Single replacements in a nanobody designed against peptidase inhibitor I78

The target was peptidase inhibitor I78: MRRATVMAGVLLGLGGCSTAPPSAPPPPPPPAVAPPPPTDPGPQPSADSCGAKEVQNLVGRPRSEIPVPVRPELQRVACTTCAVTMDFNPNRLNFFFDAQTGLIKEVRCG

The starting binder was a nanobody of 122 residues: EVQLVESGGGLVQAGGSLRLFCAASGFKLSDYVAAWLRQAPGKRREWVAMITLADSTYYADSVKDRFTISRDNAKNTVSLQMNSLKPEDTAIYFCAASSRLVVIGEGDLDHWGQGTQVTVSS

The predicted pose of the binder on its target:
Amino acid sequence: MRRATVMAGVLLGLGGCSTAPPSAPPPPPPPAVAPPPPTDPGPQPSADSCGAKEVQNLVGRPRSEIPVPVRPELQRVACTTCAVTMDFNPNRLNFFFDAQTGLIKEVRCG
Amino acid sequence: EVQLVESGGGLVQAGGSLRLFCAASGFKLSDYVAAWLRQAPGKRREWVAMITLADSTYYADSVKDRFTISRDNAKNTVSLQMNSLKPEDTAIYFCAASSRLVVIGEGDLDHWGQGTQVTVSS
Repeated sequence: MRRATVMAGVLLGLGGCSTAPPSAPPPPPPPAVAPPPPTDPGPQPSADSCGAKEVQNLVGRPRSEIPVPVRPELQRVACTTCAVTMDFNPNRLNFFFDAQTGLIKEVRCG
Repeated sequence: EVQLVESGGGLVQAGGSLRLFCAASGFKLSDYVAAWLRQAPGKRREWVAMITLADSTYYADSVKDRFTISRDNAKNTVSLQMNSLKPEDTAIYFCAASSRLVVIGEGDLDHWGQGTQVTVSS
């Protein structure tokens, strides 16, 4: 038998006479809901709208073997640890290379 | 159990600052690309910031020079410092992480937090 045990254990310390700090306990987080489904489809292995399948043989080869694109806006070359723009484009062909070895590690649309 | 938990959200006046934290459990954030995304009511979710395995960073143009993403591997956290806040920064902010070497879309994100509300009043 104890009462509700003094929920007072977390009474915020208040000082200062010009403004009182908020005395209400922090509100609980909003009711937990699952995150919304991704709106950006991300990589889709079964859809190849940029021609990535035709150049998969380049994985493991030096980045110097990456073809010069006919349309430069539809090709991106970056290192695997480089930050890239987050503007997913299913028609853009990406070549990601290892900065240390110079070898192509991944080729995919996005 | 693998989990990301955001904290630090709240109400702040325009021009103010707020720092969000994202704590990971069940895995080491040092092995993951980490990101912050946000979703305002009635809008699509948008990228805010990302930090790669080599600590290179990306920022959306709308937050560049105002927001800073940083990683603390010793605490297994990633944080988002938000300065010069504007009412249009009002949104639910999500922390997310990916085991992929490179992240180019939301489909690459393996783990998501539940989100934390940030409200910026005029």

The site on the target combined strands carrying Phe96, Glu106 and Arg108, a loop running from Thr80 to Phe88, and a proline-rich stretch around Pro38. The nanobody laid CDR3 across the strands, CDR2 against the loop, and its framework beside the prolines. Residues are numbered sequentially along each chain, not by an antibody convention.

All structures were predicted, and the effect of each replacement was inferred from the computed interface, not measured. Each round changed one nanobody residue in the current lead, meaning the best design up to that point.

Round 1. The series began with tyrosine in place of Ile104, a CDR3 residue that rested against the target's Phe96, Arg108 and Gly110. The variant was predicted to bind far worse, and it had no reliable placement on the target. The space that held a branched aliphatic side chain was probably too tight for a phenol ring.

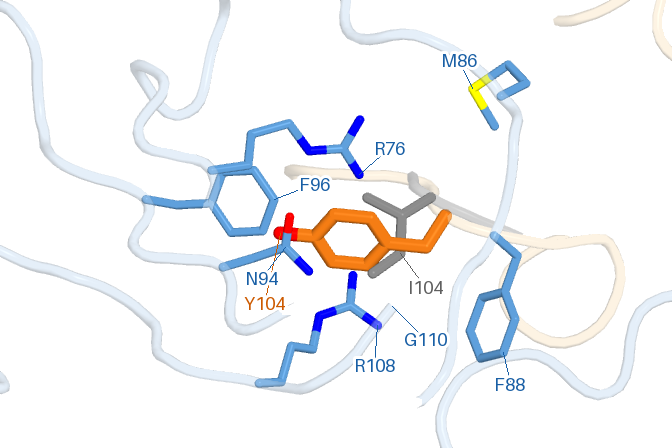
Tyrosine (orange) in place of Ile104 (gray), laid onto the earlier pose, with target residues including Phe96, Arg108 and Gly110 in blue. In every panel, a dashed line is a polar contact in that particular model; the text follows the consensus of the predictions, so the two can differ.

Round 2. Tyrosine went in place of Gly107 in CDR3, which only grazed the target's Asp40, Pro41 and Gly42. The prediction was about level, so the glycine stayed. The ring lay against target Gln44 and the pose shifted, with contacts along the prolines both made and broken. Those changes may have cancelled out.

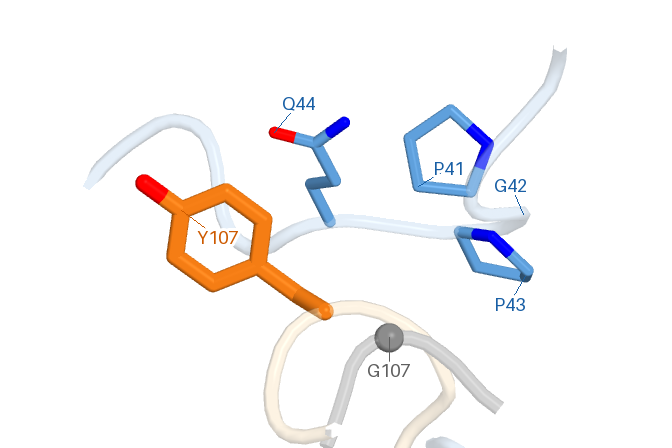
Tyrosine in place of Gly107, with target Pro41, Gly42, Pro43 and Gln44.

Round 3. Next came tryptophan in place of the nanobody's Glu106, in CDR3, which touched target Pro38 and Asp40 and hydrogen-bonded to the backbone of Thr39 between them. It came out behind in the prediction. No dependable pose emerged, but an indole cannot accept a hydrogen bond as a carboxylate does, which may have mattered.

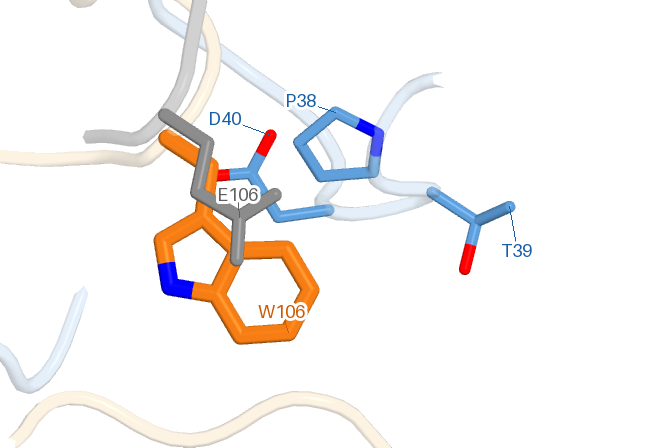
Tryptophan in place of nanobody Glu106, with target Pro38, Thr39 and Asp40.

Round 4. Tryptophan was tried in place of Arg100, a CDR3 residue that formed a salt bridge with the target's Glu106 while lying against the target's like-charged Arg108. This was a poorer predicted binder, with an uncertain position on the target. Losing the salt bridge presumably cost more than any relief from repulsion repaid.

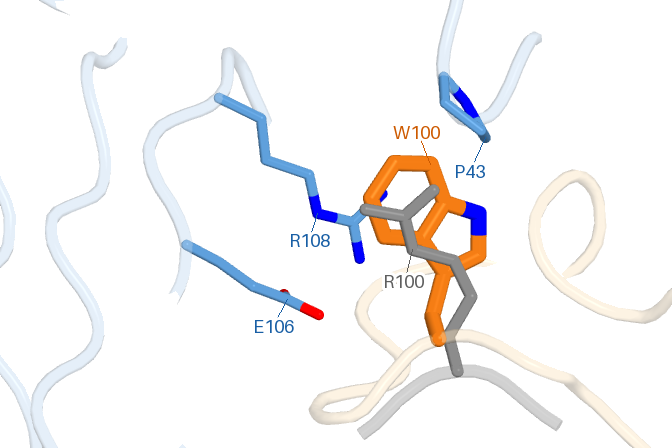
Tryptophan in place of Arg100, with target Pro43, Glu106 and Arg108.

Round 5. In CDR2, isoleucine went in place of Ser56, which hydrogen-bonded to the backbone of target Thr81. The design was predicted to bind worse, and its contacts could not be read with confidence. Isoleucine is bulkier and has no hydroxyl, so it was probably a poor partner for the loop's polar backbone.

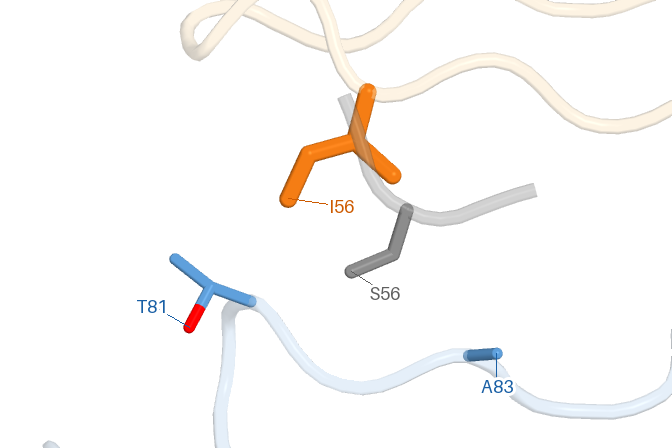
Isoleucine in place of Ser56, with target Thr81 and Ala83.

Round 6. Glutamate went in place of Leu101, a CDR3 residue that leaned on target Thr80. It came out ahead in the prediction and became the current lead. The glutamate still touched Thr80, now hydrogen-bonded to it, and formed a salt bridge with target Lys105. These polar gains apparently outweighed the nearby negative charge of target Asp98.

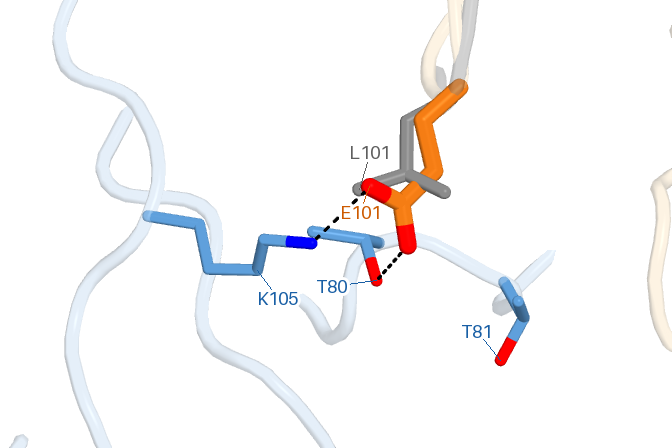
Glutamate in place of Leu101, with target Thr80, Thr81 and Lys105.

Round 7. Alanine was put in place of the nanobody's Glu106, which in the current lead touched target Pro38 and hydrogen-bonded to the backbone of target Thr39. The result was a poorer predicted binder. Alanine made only a backbone hydrogen bond to target Asp40. Taken with the tryptophan, this suggested that glutamate's flexible, polar side chain suited the spot.

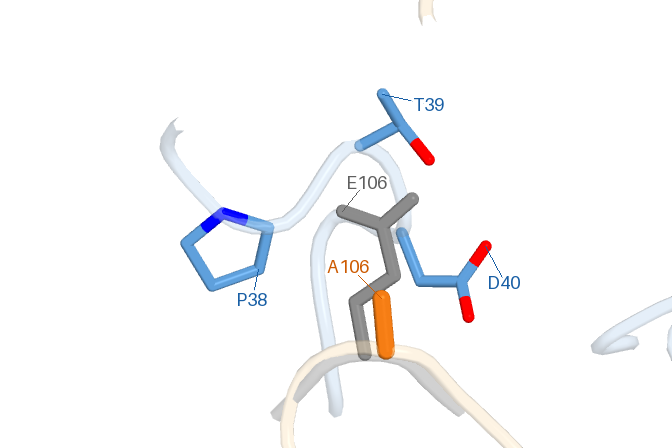
Alanine in place of nanobody Glu106, with target Pro38, Thr39 and Asp40.

Round 8. Then came lysine in place of Glu101, the CDR3 partner of target Thr80 and Lys105. This variant was predicted to bind worse, so the glutamate was kept. Lysine merely brushed Thr80, with neither the hydrogen bond nor the salt bridge. Glutamate's advantage over both leucine and lysine pointed to a preference for negative charge opposite the target's lysine.

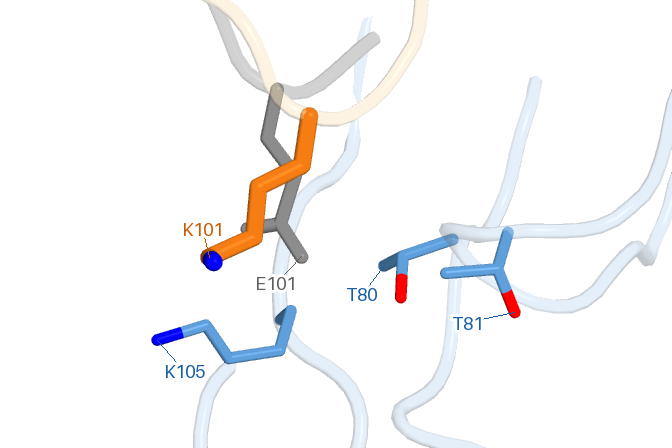
Lysine in place of Glu101, with target Thr80, Thr81 and Lys105.

Round 9. Leucine went in place of Asp108, a CDR3 residue salt-bridged to the target's Arg108. In the prediction it came out far behind, without a trustworthy pose. Leucine branches much as aspartate does but carries no charge, so the missing ion pair was the likely cause.

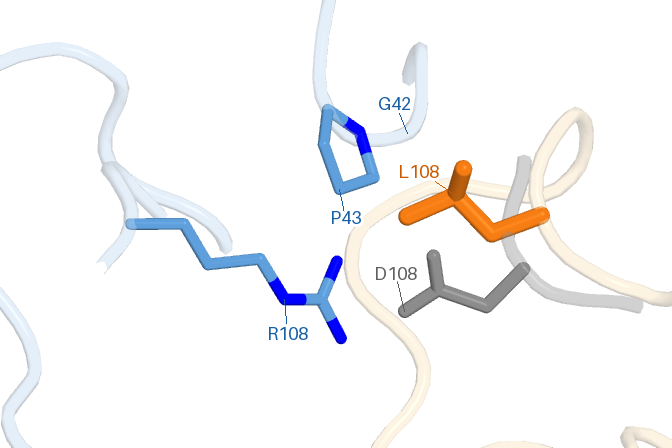
Leucine in place of Asp108, laid onto the earlier pose, with target Gly42, Pro43 and Arg108.

Round 10. Glutamate was tried in place of Thr52 in CDR2, which sat against target Thr81 and Ala83 and hydrogen-bonded to the backbone of the former. It was a far poorer predicted binder, and no convincing complex formed. A longer, charged side chain probably could not reproduce threonine's close fit or donate a hydrogen bond as its hydroxyl could.

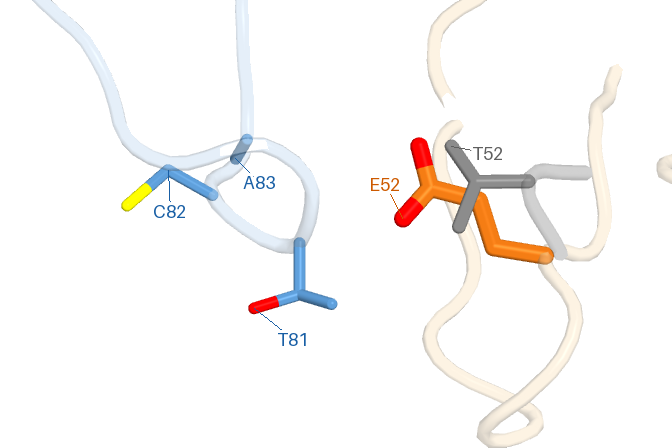
Glutamate in place of Thr52, with target Thr81, Cys82 and Ala83.

Round 11. In CDR3, glutamine went in place of Ile104, still seated against target Phe96, Arg108 and Gly110. The variant was predicted to bind much worse and could not be placed reliably. Glutamine is not much larger than isoleucine but is polar. Together with the tyrosine, it suggested that this position needed a compact hydrophobic group.

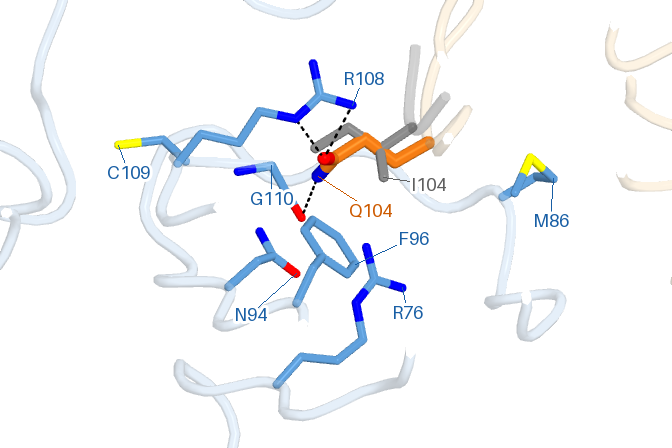
Glutamine in place of Ile104, with target residues including Phe96, Arg108 and Gly110.

Round 12. Tyrosine went in place of Thr52, the CDR2 residue holding target Thr81 and Ala83. It came out behind in the prediction. The ring touched Ala83 but gave up both the packing and the hydrogen bond at Thr81, and the nanobody's Tyr58 lost contact with target Thr85. As with glutamate, a larger residue seemed unable to sit so snugly against the loop.

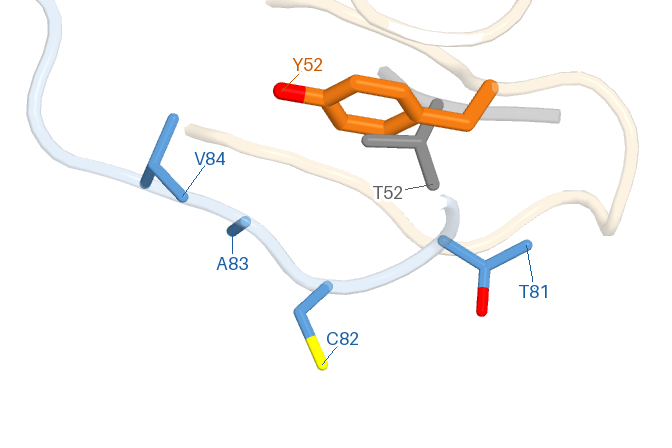
Tyrosine in place of Thr52, with target Thr81, Cys82, Ala83 and Val84.

Round 13. Threonine was put in place of Leu53, a CDR2 residue that scarcely reached target Thr81. This was a better predicted binder, and it was carried forward with Glu101. Threonine hardly touched the target either, but the nanobody's Met50 gained contact with target Ala83, and its Phe94 with target Pro35. The benefit may have been indirect, through the way CDR2 settled.

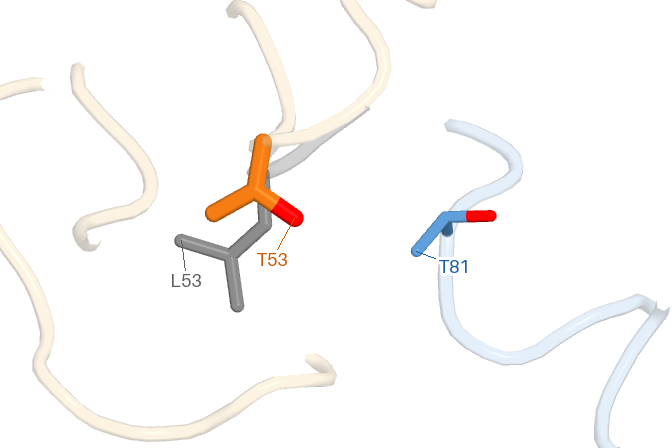
Threonine in place of Leu53, with target Thr81.

Round 14. One position along, valine went in place of Ala54, which rested on target Thr81. The design came out far behind in the prediction. Valine still touched Thr81, but the nanobody's Thr52 no longer packed there, and its Ser56 lost a contact with target Cys82 and a hydrogen bond to the backbone of target Ala83. The added methyl groups probably wedged the two loops apart.

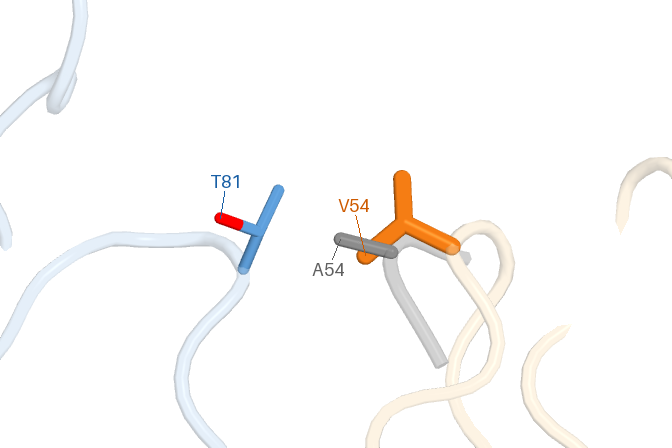
Valine in place of Ala54, with target Thr81.

Round 15. Valine was then tried in place of Thr53, which only skimmed target Thr81. It was predicted to bind worse, and threonine stayed. Valine was just as peripheral, while the nanobody's Phe94 lost its contact with target Pro35. Since the two side chains have nearly the same shape, the hydroxyl may have mattered, though the direct contacts did not explain how.

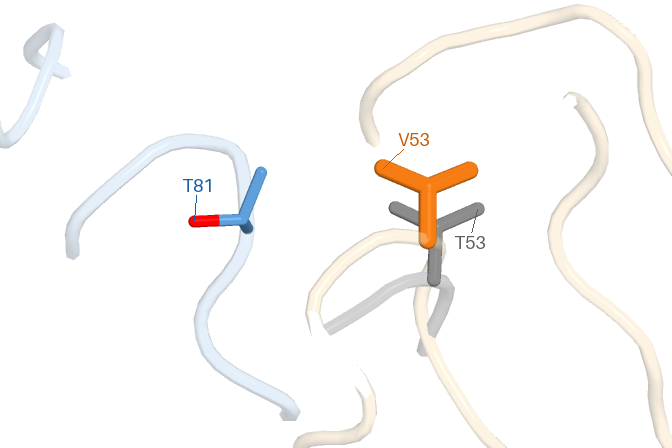
Valine in place of Thr53, with target Thr81.

Round 16. Glutamate went in place of Gly105, a CDR3 residue in only glancing contact with target Asp40 and Met86. The variant was predicted to bind better and became the current lead. The new side chain lay against target Phe88 and formed a salt bridge with target Arg108. Giving that arginine another acidic partner probably helped, even though the nanobody's Phe94 slipped off target Pro35.

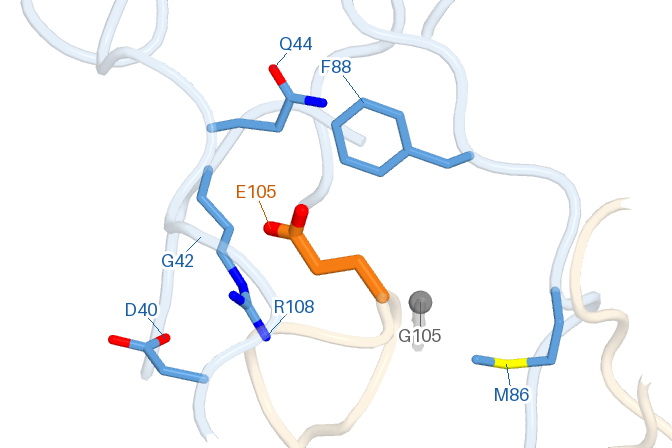
Glutamate in place of Gly105, with target residues including Asp40, Met86, Phe88 and Arg108.

Round 17. Glycine was put in place of Asp108, which now shared target Arg108 with the nanobody's Glu105. A far poorer predicted binder resulted, with no settled pose. Glycine may have loosened CDR3, but what it had in common with leucine here was the lost salt bridge, for which Glu105 apparently could not compensate.

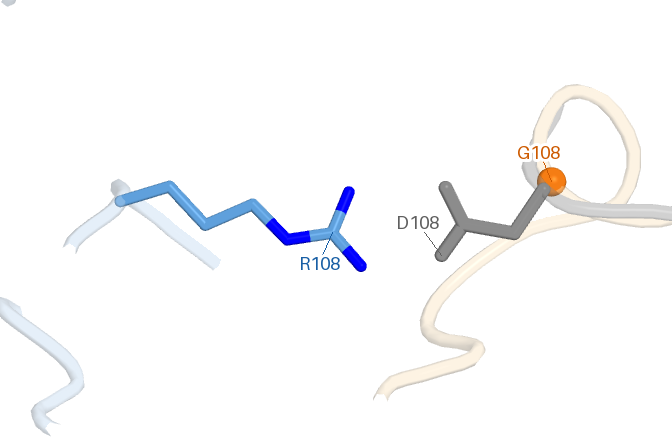
Glycine in place of Asp108, laid onto the earlier pose, with target Arg108.

Round 18. Tyrosine went in place of Ala54, the CDR2 residue lying on target Thr81. It was predicted to bind far worse, and its placement was unreliable. Along with the valine, this suggested that there was little room here for more than a methyl group.

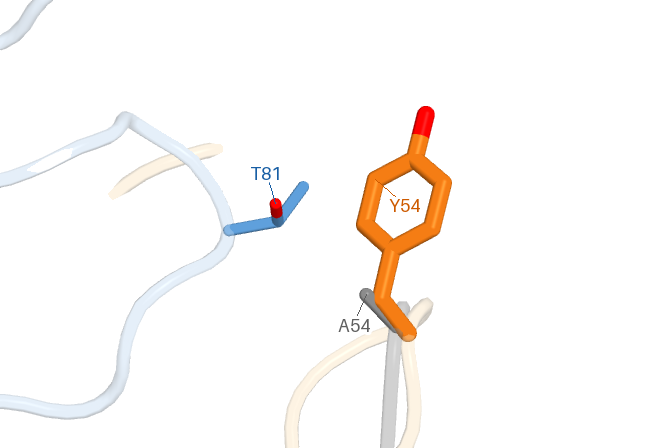
Tyrosine in place of Ala54, laid onto the earlier pose, with target Thr81.

The best design overall came from round 16: EVQLVESGGGLVQAGGSLRLFCAASGFKLSDYVAAWLRQAPGKRREWVAMITTADSTYYADSVKDRFTISRDNAKNTVSLQMNSLKPEDTAIYFCAASSREVVIEEGDLDHWGQGTQVTVSS

It carried threonine in place of Leu53, glutamate in place of Leu101 and glutamate in place of Gly105. It was predicted to bind far better than the starting nanobody, although confidence in its modelled interface was only moderate.

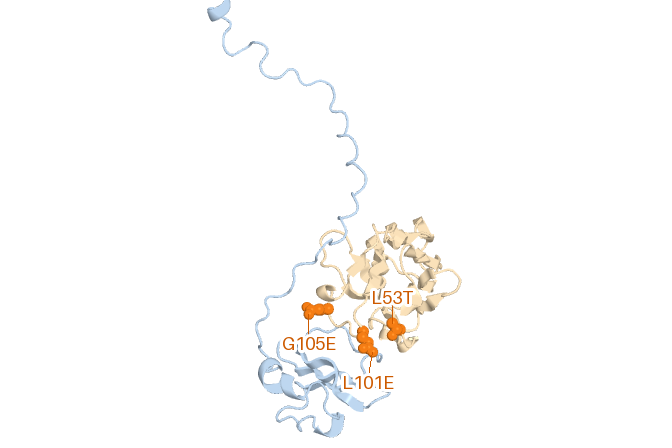
The final complex, with the target pale blue, the nanobody pale orange, and the side chains that differ from the start as orange spheres.

So what did this target want from a binder? In CDR3, the predictions favored a compact hydrophobic center ringed by matching charges. The nanobody's Ile104 and Val102, the latter never varied, covered target Phe96. Its Asp108 and Glu105 paired with target Arg108, its Glu101 with target Lys105, and its Arg100 with target Glu106. Glutamate was also preferred at the nanobody's own position 106, though it was not among the final contacts.

In CDR2, the predictions favored small side chains: hydroxyls at Thr52 and Ser56 to bond with the target's loop backbone, alanine at 54, and threonine over leucine or valine at 53. Nearby, the nanobody's Trp47, Met50 and Tyr58 gathered around target Met86, but were not tested. The things to avoid, by these predictions, were added bulk at nanobody positions 52, 54 and 56, an aromatic or polar residue at 104, and any broken charge pair, above all that of Asp108.